Side-chain changes in a minibinder against an Acinetobacter DUF1311 protein

The target was a DUF1311 domain-containing protein from Acinetobacter, with the sequence: MRKAIFLISALFSVGLHANPVNCEDITNKIDEKTKSIAFEKVFEIERAKSVDGMMFVKSRNIPQYQNEISLFMQQSRDMGCPAYTGDITGAPYFKHAQKCIDSKLRDREACDKRNWKNTP

The starting minibinder had the sequence: SDEEEDREFFEMRLEYAMLEFYNEAKGKSAAEVRRIAAKYRERLAEIYAEDYNPSYLPIYREALAQFERIFRVVLARSQ

Here is the predicted structure of the unmutated complex.
């Protein structure tokens, strides 16, 4: 009986410790989508400058990214993480997005969102 | 993820190349539009080769189809 209780506890502990997501991971996902929003907003302006906007424009990913951010924020709250207080409009990343677009997406370093810094 | 971000960048590079084609070719003669189209068809292929990933083939084919639609519009409006 004592051996069976120990084995059951050990099995539950091993299975219950397989949690691939933490508060930092969720924060990084929110930042990733915020950068994607920034790029899409700046690129939308670029499209509008250069072409009949309706030919190329797909209003496609901003609402999806906003929804994903909302889901990540809910997951963060459910996990008991500190409240997310960062800007999610994309504005802190607009200068980086603009630099990438000004290079005609040919400056791979400038366009690598992993290098983009939050600029309040 | 890195894979999602790389795929999105590839898609945007293709789209930007099509914007460049439109802006360069609009208002030109039919002969010039055809020449510019050949240049940008090569550019789209270059982007696919630079970012080569076999899973991108459907994305690249859709971009070529979109490019040909844009080309037909520009050609129809040409002098």
């Amino acid at each position: 009986m004592r051996k069976a209780i120990f084995l059951i506890s050990a099995l539950f502990s091993v299975g219950l410790h397989a949690n691939p997501v933490n508060c930092e991971d969720i924060t990084n996902k929110i930042d990733e989508k915020t950068k994607s929003i920034a790029f899409e907003k700046v690129f939308e302006i670029e499209r509008a400058k250069s072409v009949d906007g309706m030919m190329f424009v797909k209003s496609r990913n901003i609402p999806q990214y906003q929804n994903e951010i909302s889901l990540f924020m809910q997951q963060s709250r459910d996990m008991g993480c500190p409240a997310y207080t960062g800007d999610i409009t994309g504005a802190p990343y607009f200068k980086h997005a603009q630099k990438c677009i000004d290079s005609k997406l040919r400056d791979r370093e400038a366009c690598d969102k992993r290098n983009w810094k939050n600029t309040p | 993820s890195d894979e999602e971000e790389d795929r999105e960048f590839f898609e945007m590079r293709l789209e930007y190349a099509m914007l460049e084609f439109y802006n360069e070719a609009k208002g030109k003669s039919a002969a010039e539009v055809r020449r510019i189209a050949a240049k940008y068809r090569e550019r789209l292929a270059e982007i696919y080769a630079e970012d080569y990933n076999p899973s991108y083939l459907p994305i690249y084919r859709e971009a070529l189809a979109q490019f040909e639609r844009i080309f037909r519009v520009v050609l129809a409006r040409s002098q």

All structures and binding outcomes described here were computed, and none was measured in an experiment.

The first trial put tyrosine in place of Phe9, which lay on the binder's first helix against the target's Leu105, Arg108 and Cys111. The result was a predicted gain, and this design became the reference, the basis for further mutations and comparisons. Tyrosine kept those contacts and added a hydrogen bond to the Leu105 backbone, so its hydroxyl probably supplied the benefit.

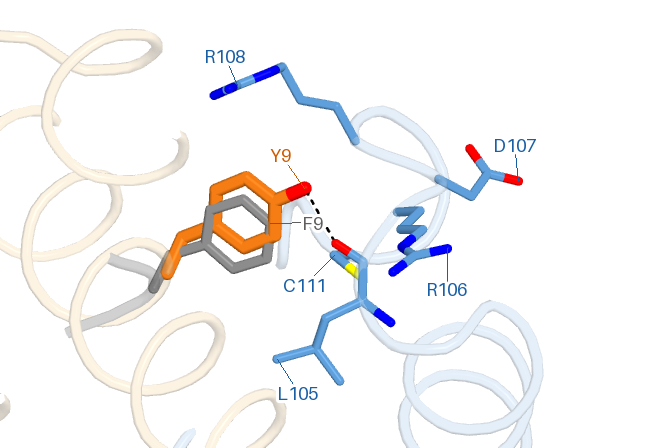
Tyrosine (orange) in place of Phe9 (gray), with target residues including Leu105, Arg108 and Cys111 in blue. Dashes in these pictures mark polar contacts in a single prediction; the discussion ignores those that don't recur across predictions.

On the binder's third helix, histidine was tried in place of Gln66, which only grazed the target's Val57. The prediction was essentially unchanged, and the reference stood. Histidine formed a hydrogen bond to the backbone of target Met55, evidently to little advantage.

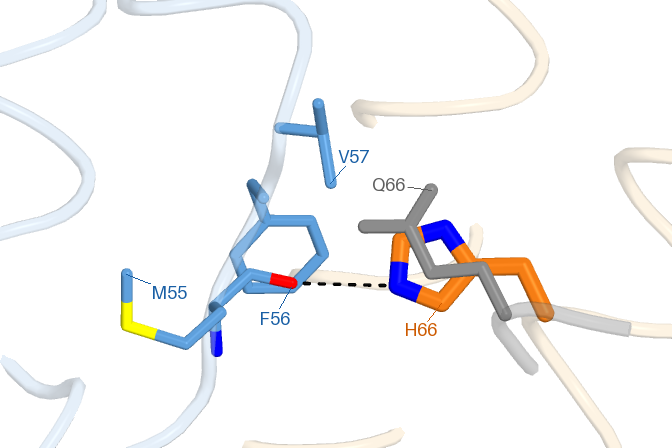
Histidine in place of Gln66, with target Met55, Phe56 and Val57.

Binder Tyr22, on the first helix, rested against the target's Ser50, Met55 and Phe56. Phenylalanine in its place came out level in the prediction and was not kept. The ring still met Ser50 and Phe56 and exchanged Met55 for Asp52, suggesting that this hydroxyl was dispensable.

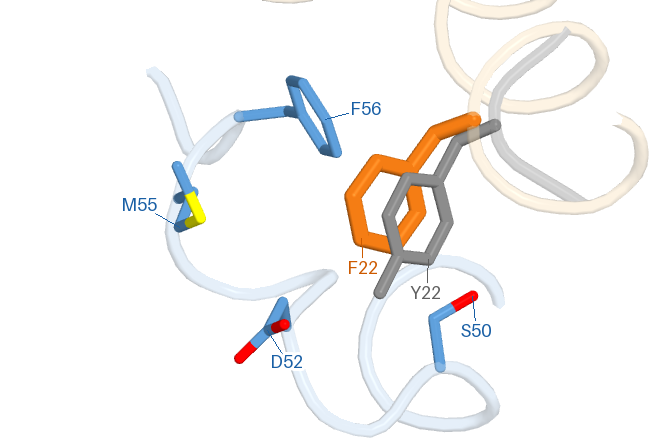
Phenylalanine in place of Tyr22, with target Ser50, Asp52, Met55 and Phe56.

Leucine in place of Val73 enlarged a third-helix side chain that touched target Met55. The predicted effect was neutral, so valine stayed. Leucine met the same methionine, and its extra carbon found no new partner.

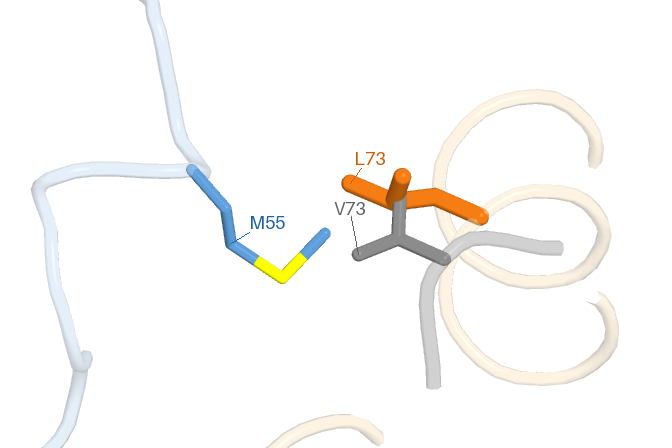
Leucine in place of Val73, with target Met55.

The next trial returned to the binder's faint contact with target Val57, putting valine in place of Gln66. Predicted binding hardly moved, and glutamine was retained. The shorter side chain made no lasting contact, which implied that glutamine had contributed little.

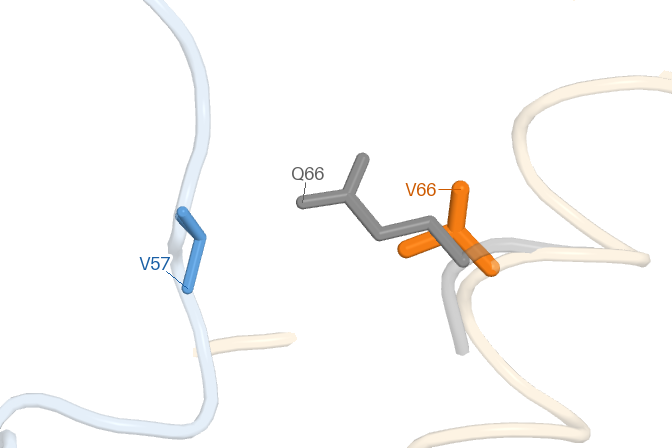
Valine in place of Gln66, with target Val57.

Methionine was then put in place of Glu20, a first-helix residue that formed a salt bridge with target Arg106. This design was predicted to bind more weakly and was discarded. Methionine merely brushed target Glu46, and the loss of the charge pair was the likely cause.

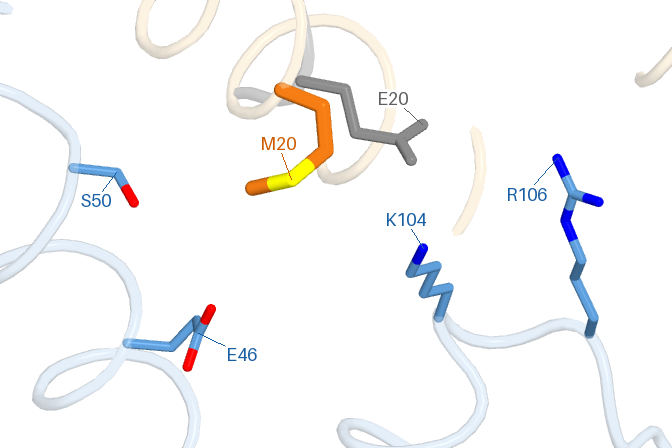
Methionine in place of Glu20, with target Glu46 and Arg106.

Glutamate in place of Gln66 introduced a negative charge where the binder skimmed target Val57. There was no clear predicted gain or loss, and the reference remained. Glutamate only lightly touched the target's Phe56 and Val57, consistent with a position at the margin of the interface.

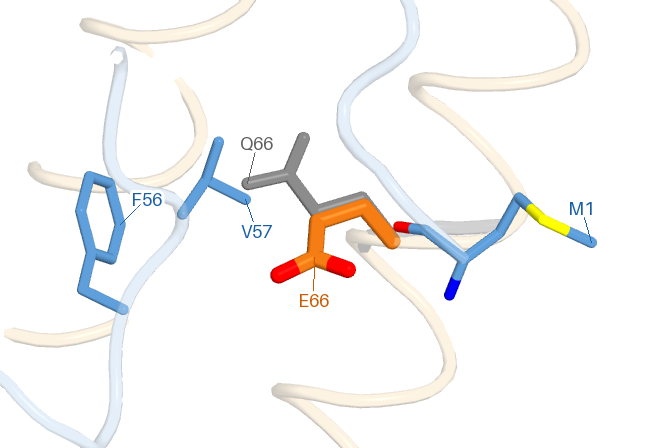
Glutamate in place of Gln66, with the old binder overlaid on the new pose beside target Phe56 and Val57.

Ile70, on the binder's third helix, sat against the target's hydrophobic Met55 and Phe56. Lysine in its place was predicted to bind about as well and was not adopted. It lost Met55 but held Phe56, perhaps because the hydrocarbon stretch of lysine can stand in for a nonpolar side chain.

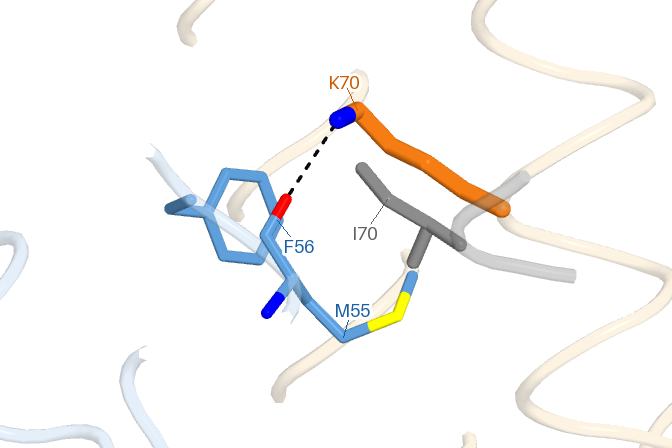
Lysine in place of Ile70, with target Met55 and Phe56.

Lysine was also tried in place of Tyr9, whose ring lay against the target's Leu105, Arg108 and Cys111 while its hydroxyl bonded to the Leu105 backbone. The predicted loss was large, and tyrosine was retained. All those contacts disappeared, and the new positive charge sat near target Arg114. Lost packing and repulsion probably acted together, and binder Glu5 also lost its salt bridge to target Lys113.

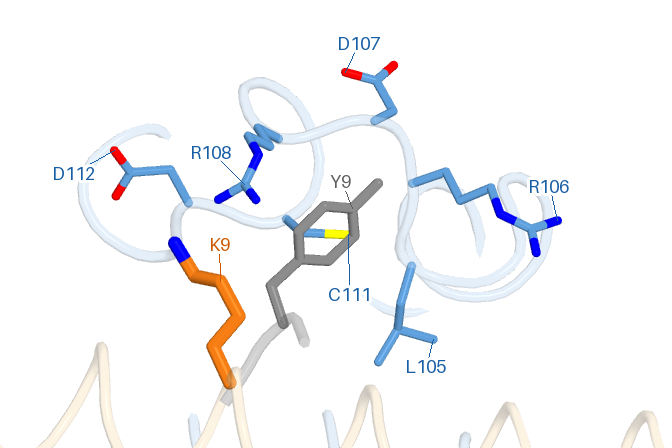
Lysine in place of Tyr9, with target Leu105, Arg108 and Cys111.

Near the start of the first helix, isoleucine was put in place of Glu4, which paired with target Lys33 but also lay near the like charge of target Glu32. The mutation came out behind in the prediction and was dropped. Isoleucine found no stable partner, suggesting that the salt bridge had been worth more than relief from the repulsion.

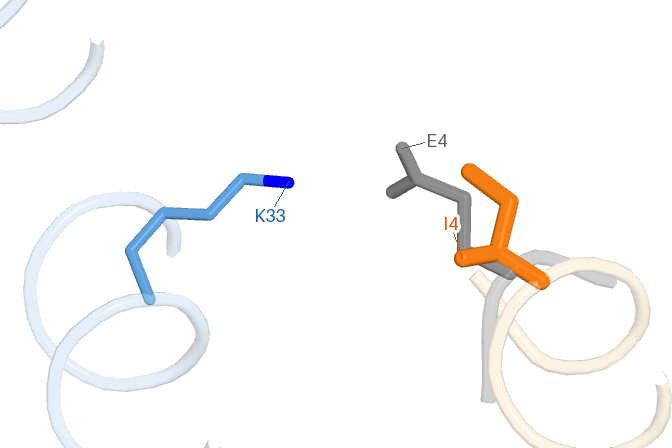
Isoleucine in place of Glu4, with target Lys33.

Isoleucine in place of Glu20 again altered the binder's salt-bridge partner for target Arg106. The predicted effect was negative, and glutamate stayed. Isoleucine made no persistent contact with the target. Taken with the methionine result, this pointed to the charge as the useful feature of position 20.

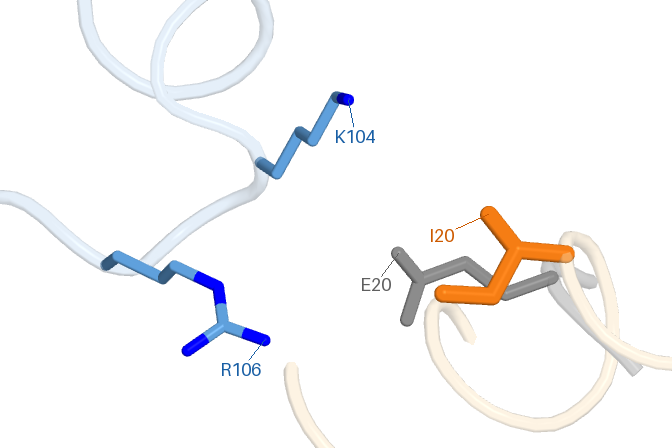
Isoleucine in place of Glu20, with target Lys104 and Arg106.

Met12, on the binder's first helix, leaned on the target's Phe39 and Phe43. Isoleucine in its place left the prediction much the same and was not carried forward. It touched target Phe39 and Leu105, apparently trading one hydrophobic contact for another of similar value.

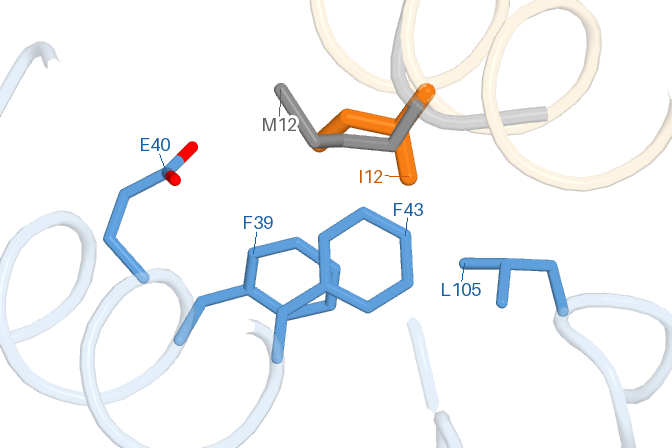
Isoleucine in place of Met12, with target Phe39, Phe43 and Leu105.

Tryptophan in place of Tyr9 brought a larger ring to the site where the binder met target Leu105, Arg108 and Cys111. It came out behind the reference in the prediction and was set aside. Tryptophan touched the same residues but lacked the backbone hydrogen bond, supporting a role for the tyrosine hydroxyl. A salt bridge between binder Asp51 and target Arg108 also vanished, which may have contributed.

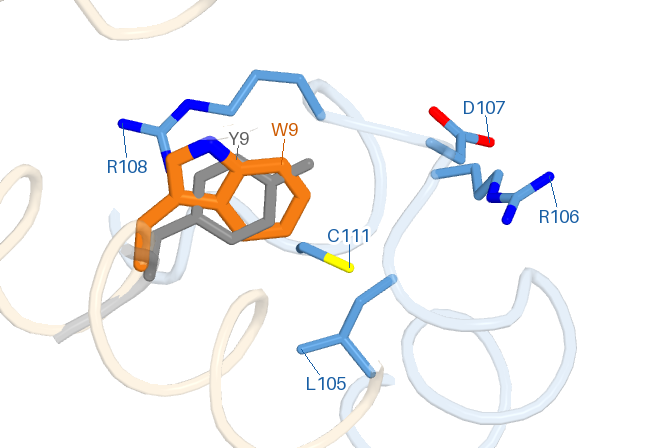
Tryptophan in place of Tyr9, with target Leu105, Arg108 and Cys111.

Methionine was next put in place of Ile70, the binder's neighbour to target Met55 and Phe56. With predicted binding about equal, the reference was kept. Like lysine, methionine contacted only Phe56, so contact with Met55 from this position seemed optional.

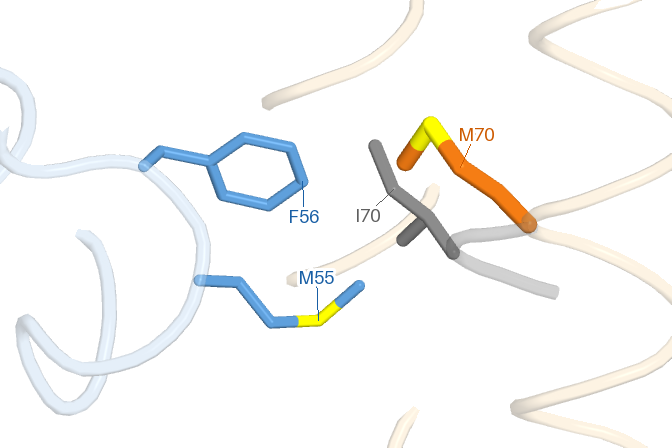
Methionine in place of Ile70, with target Met55 and Phe56.

Binder Met18, on the first helix, scarcely reached target Phe56. Isoleucine in its place made no appreciable difference to the prediction and was not retained. It settled more fully against Phe56, and the contacts did not explain why this brought no benefit.

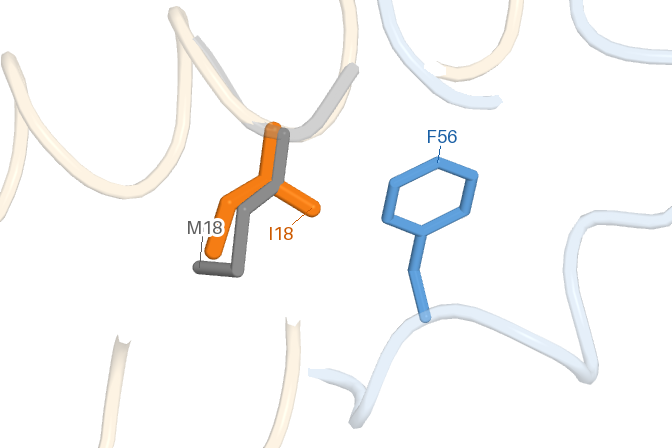
Isoleucine in place of Met18, with target Phe56.

Further along that helix, arginine was put in place of Asn23, which formed a hydrogen bond with target Ser50. The design was predicted to bind more tightly and became the reference, now carrying Tyr9 and Arg23. Arginine kept the Ser50 bond and lay along target Glu46, forming a salt bridge with its side chain and a hydrogen bond with its backbone. Its reach and charge probably explained the gain, although binder Leu19 and Tyr22 also acquired contacts with target Phe43 and Asp52, respectively.

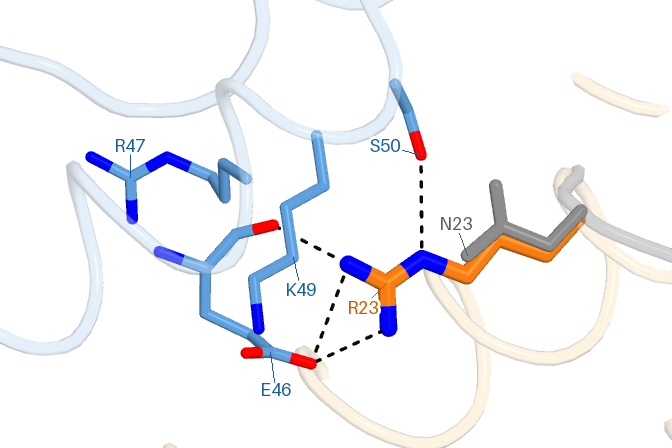
Arginine in place of Asn23, with target Glu46 and Ser50.

Leucine was then tried in place of Arg23, the binder's link to target Glu46 and Ser50. A predicted loss followed, and arginine stayed. Leucine nestled against the target's Lys49 and Ser50, but nonpolar packing apparently could not replace the salt bridge and hydrogen bonds.

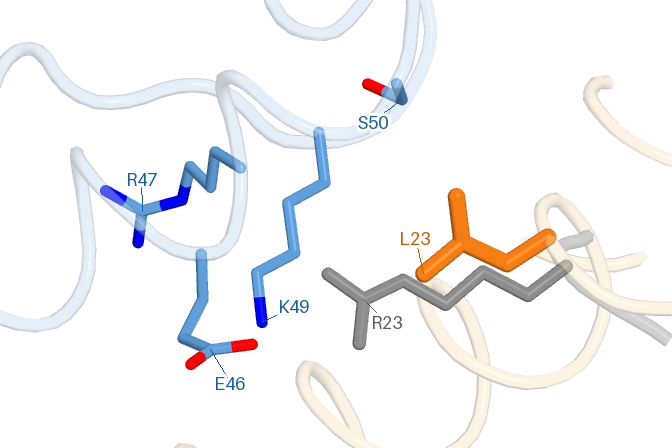
Leucine in place of Arg23, with target Glu46, Lys49 and Ser50.

Tyrosine was put in place of Met12, which in this reference touched the target's Phe39 and Leu105. The mutation came out ahead in the prediction and joined the reference. Tyrosine kept both contacts, extended to target Phe43 and Glu40, and formed a hydrogen bond with Glu40. It probably suited the site by covering the hydrophobic patch while offering a polar tip to the adjacent acid. Binder Glu8 also gained a hydrogen bond to target Tyr65.

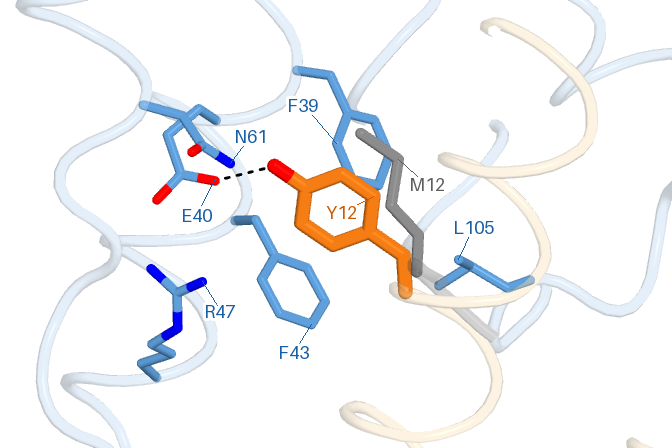
Tyrosine in place of Met12, with target Phe39, Glu40, Phe43 and Leu105.

Lysine in place of Tyr12 exchanged the binder ring that met target Phe39, Glu40, Phe43 and Leu105 for a flexible, charged chain. The two designs were about level in the prediction, and tyrosine was retained. Lysine lay across the same hydrophobic residues and formed a salt bridge with Glu40. A nonpolar body with a tip able to engage Glu40 thus seemed to matter more than an aromatic ring.

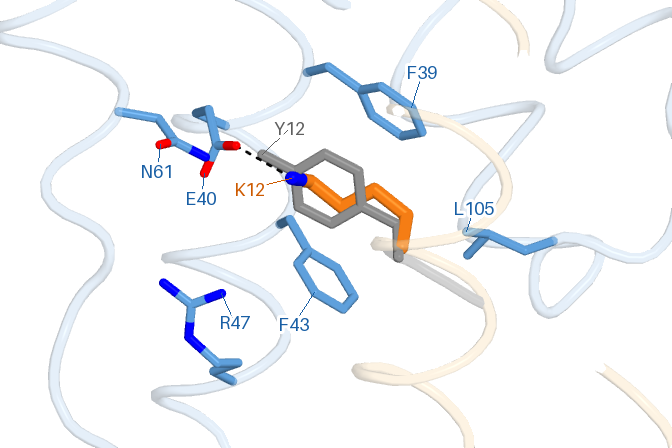
Lysine in place of Tyr12, with target Phe39, Glu40, Phe43 and Leu105.

The best design overall carried tyrosine in place of Phe9, tyrosine in place of Met12 and arginine in place of Asn23. It came out far ahead of the starting design in the prediction, and its interface was modelled with confidence.

Its sequence was: SDEEEDREYFEYRLEYAMLEFYREAKGKSAAEVRRIAAKYRERLAEIYAEDYNPSYLPIYREALAQFERIFRVVLARSQ

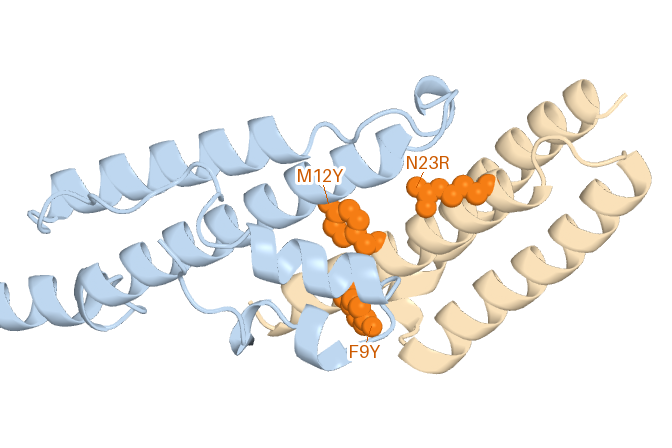
The final complex, with the target in pale blue, the binder in pale orange and the mutated side chains Tyr9, Tyr12 and Arg23 as orange spheres.

The predictions favored a binder whose first helix carried most of the interface and combined packing with specific polar bonds. Position 9 was best served by tyrosine, which covered target Leu105, Arg108 and Cys111 and bonded to the Leu105 backbone. Position 12 suited tyrosine or lysine, spanning target Phe39, Phe43 and Leu105 and engaging Glu40, while position 23 suited arginine directed at target Glu46. Binder Glu15, Tyr16 and Leu19 also gathered around target Phe43, but were never varied.

The predictions also favored keeping glutamate at binder positions 4 and 20, opposite target Lys33 and Arg106. The changes to avoid were nonpolar replacements at positions 4, 20 and 23, and tryptophan or especially lysine at position 9. Binder positions 18, 22, 66, 70 and 73, facing the target's surface around Met55 and Phe56, tolerated every mutation tried but yielded no predicted gain.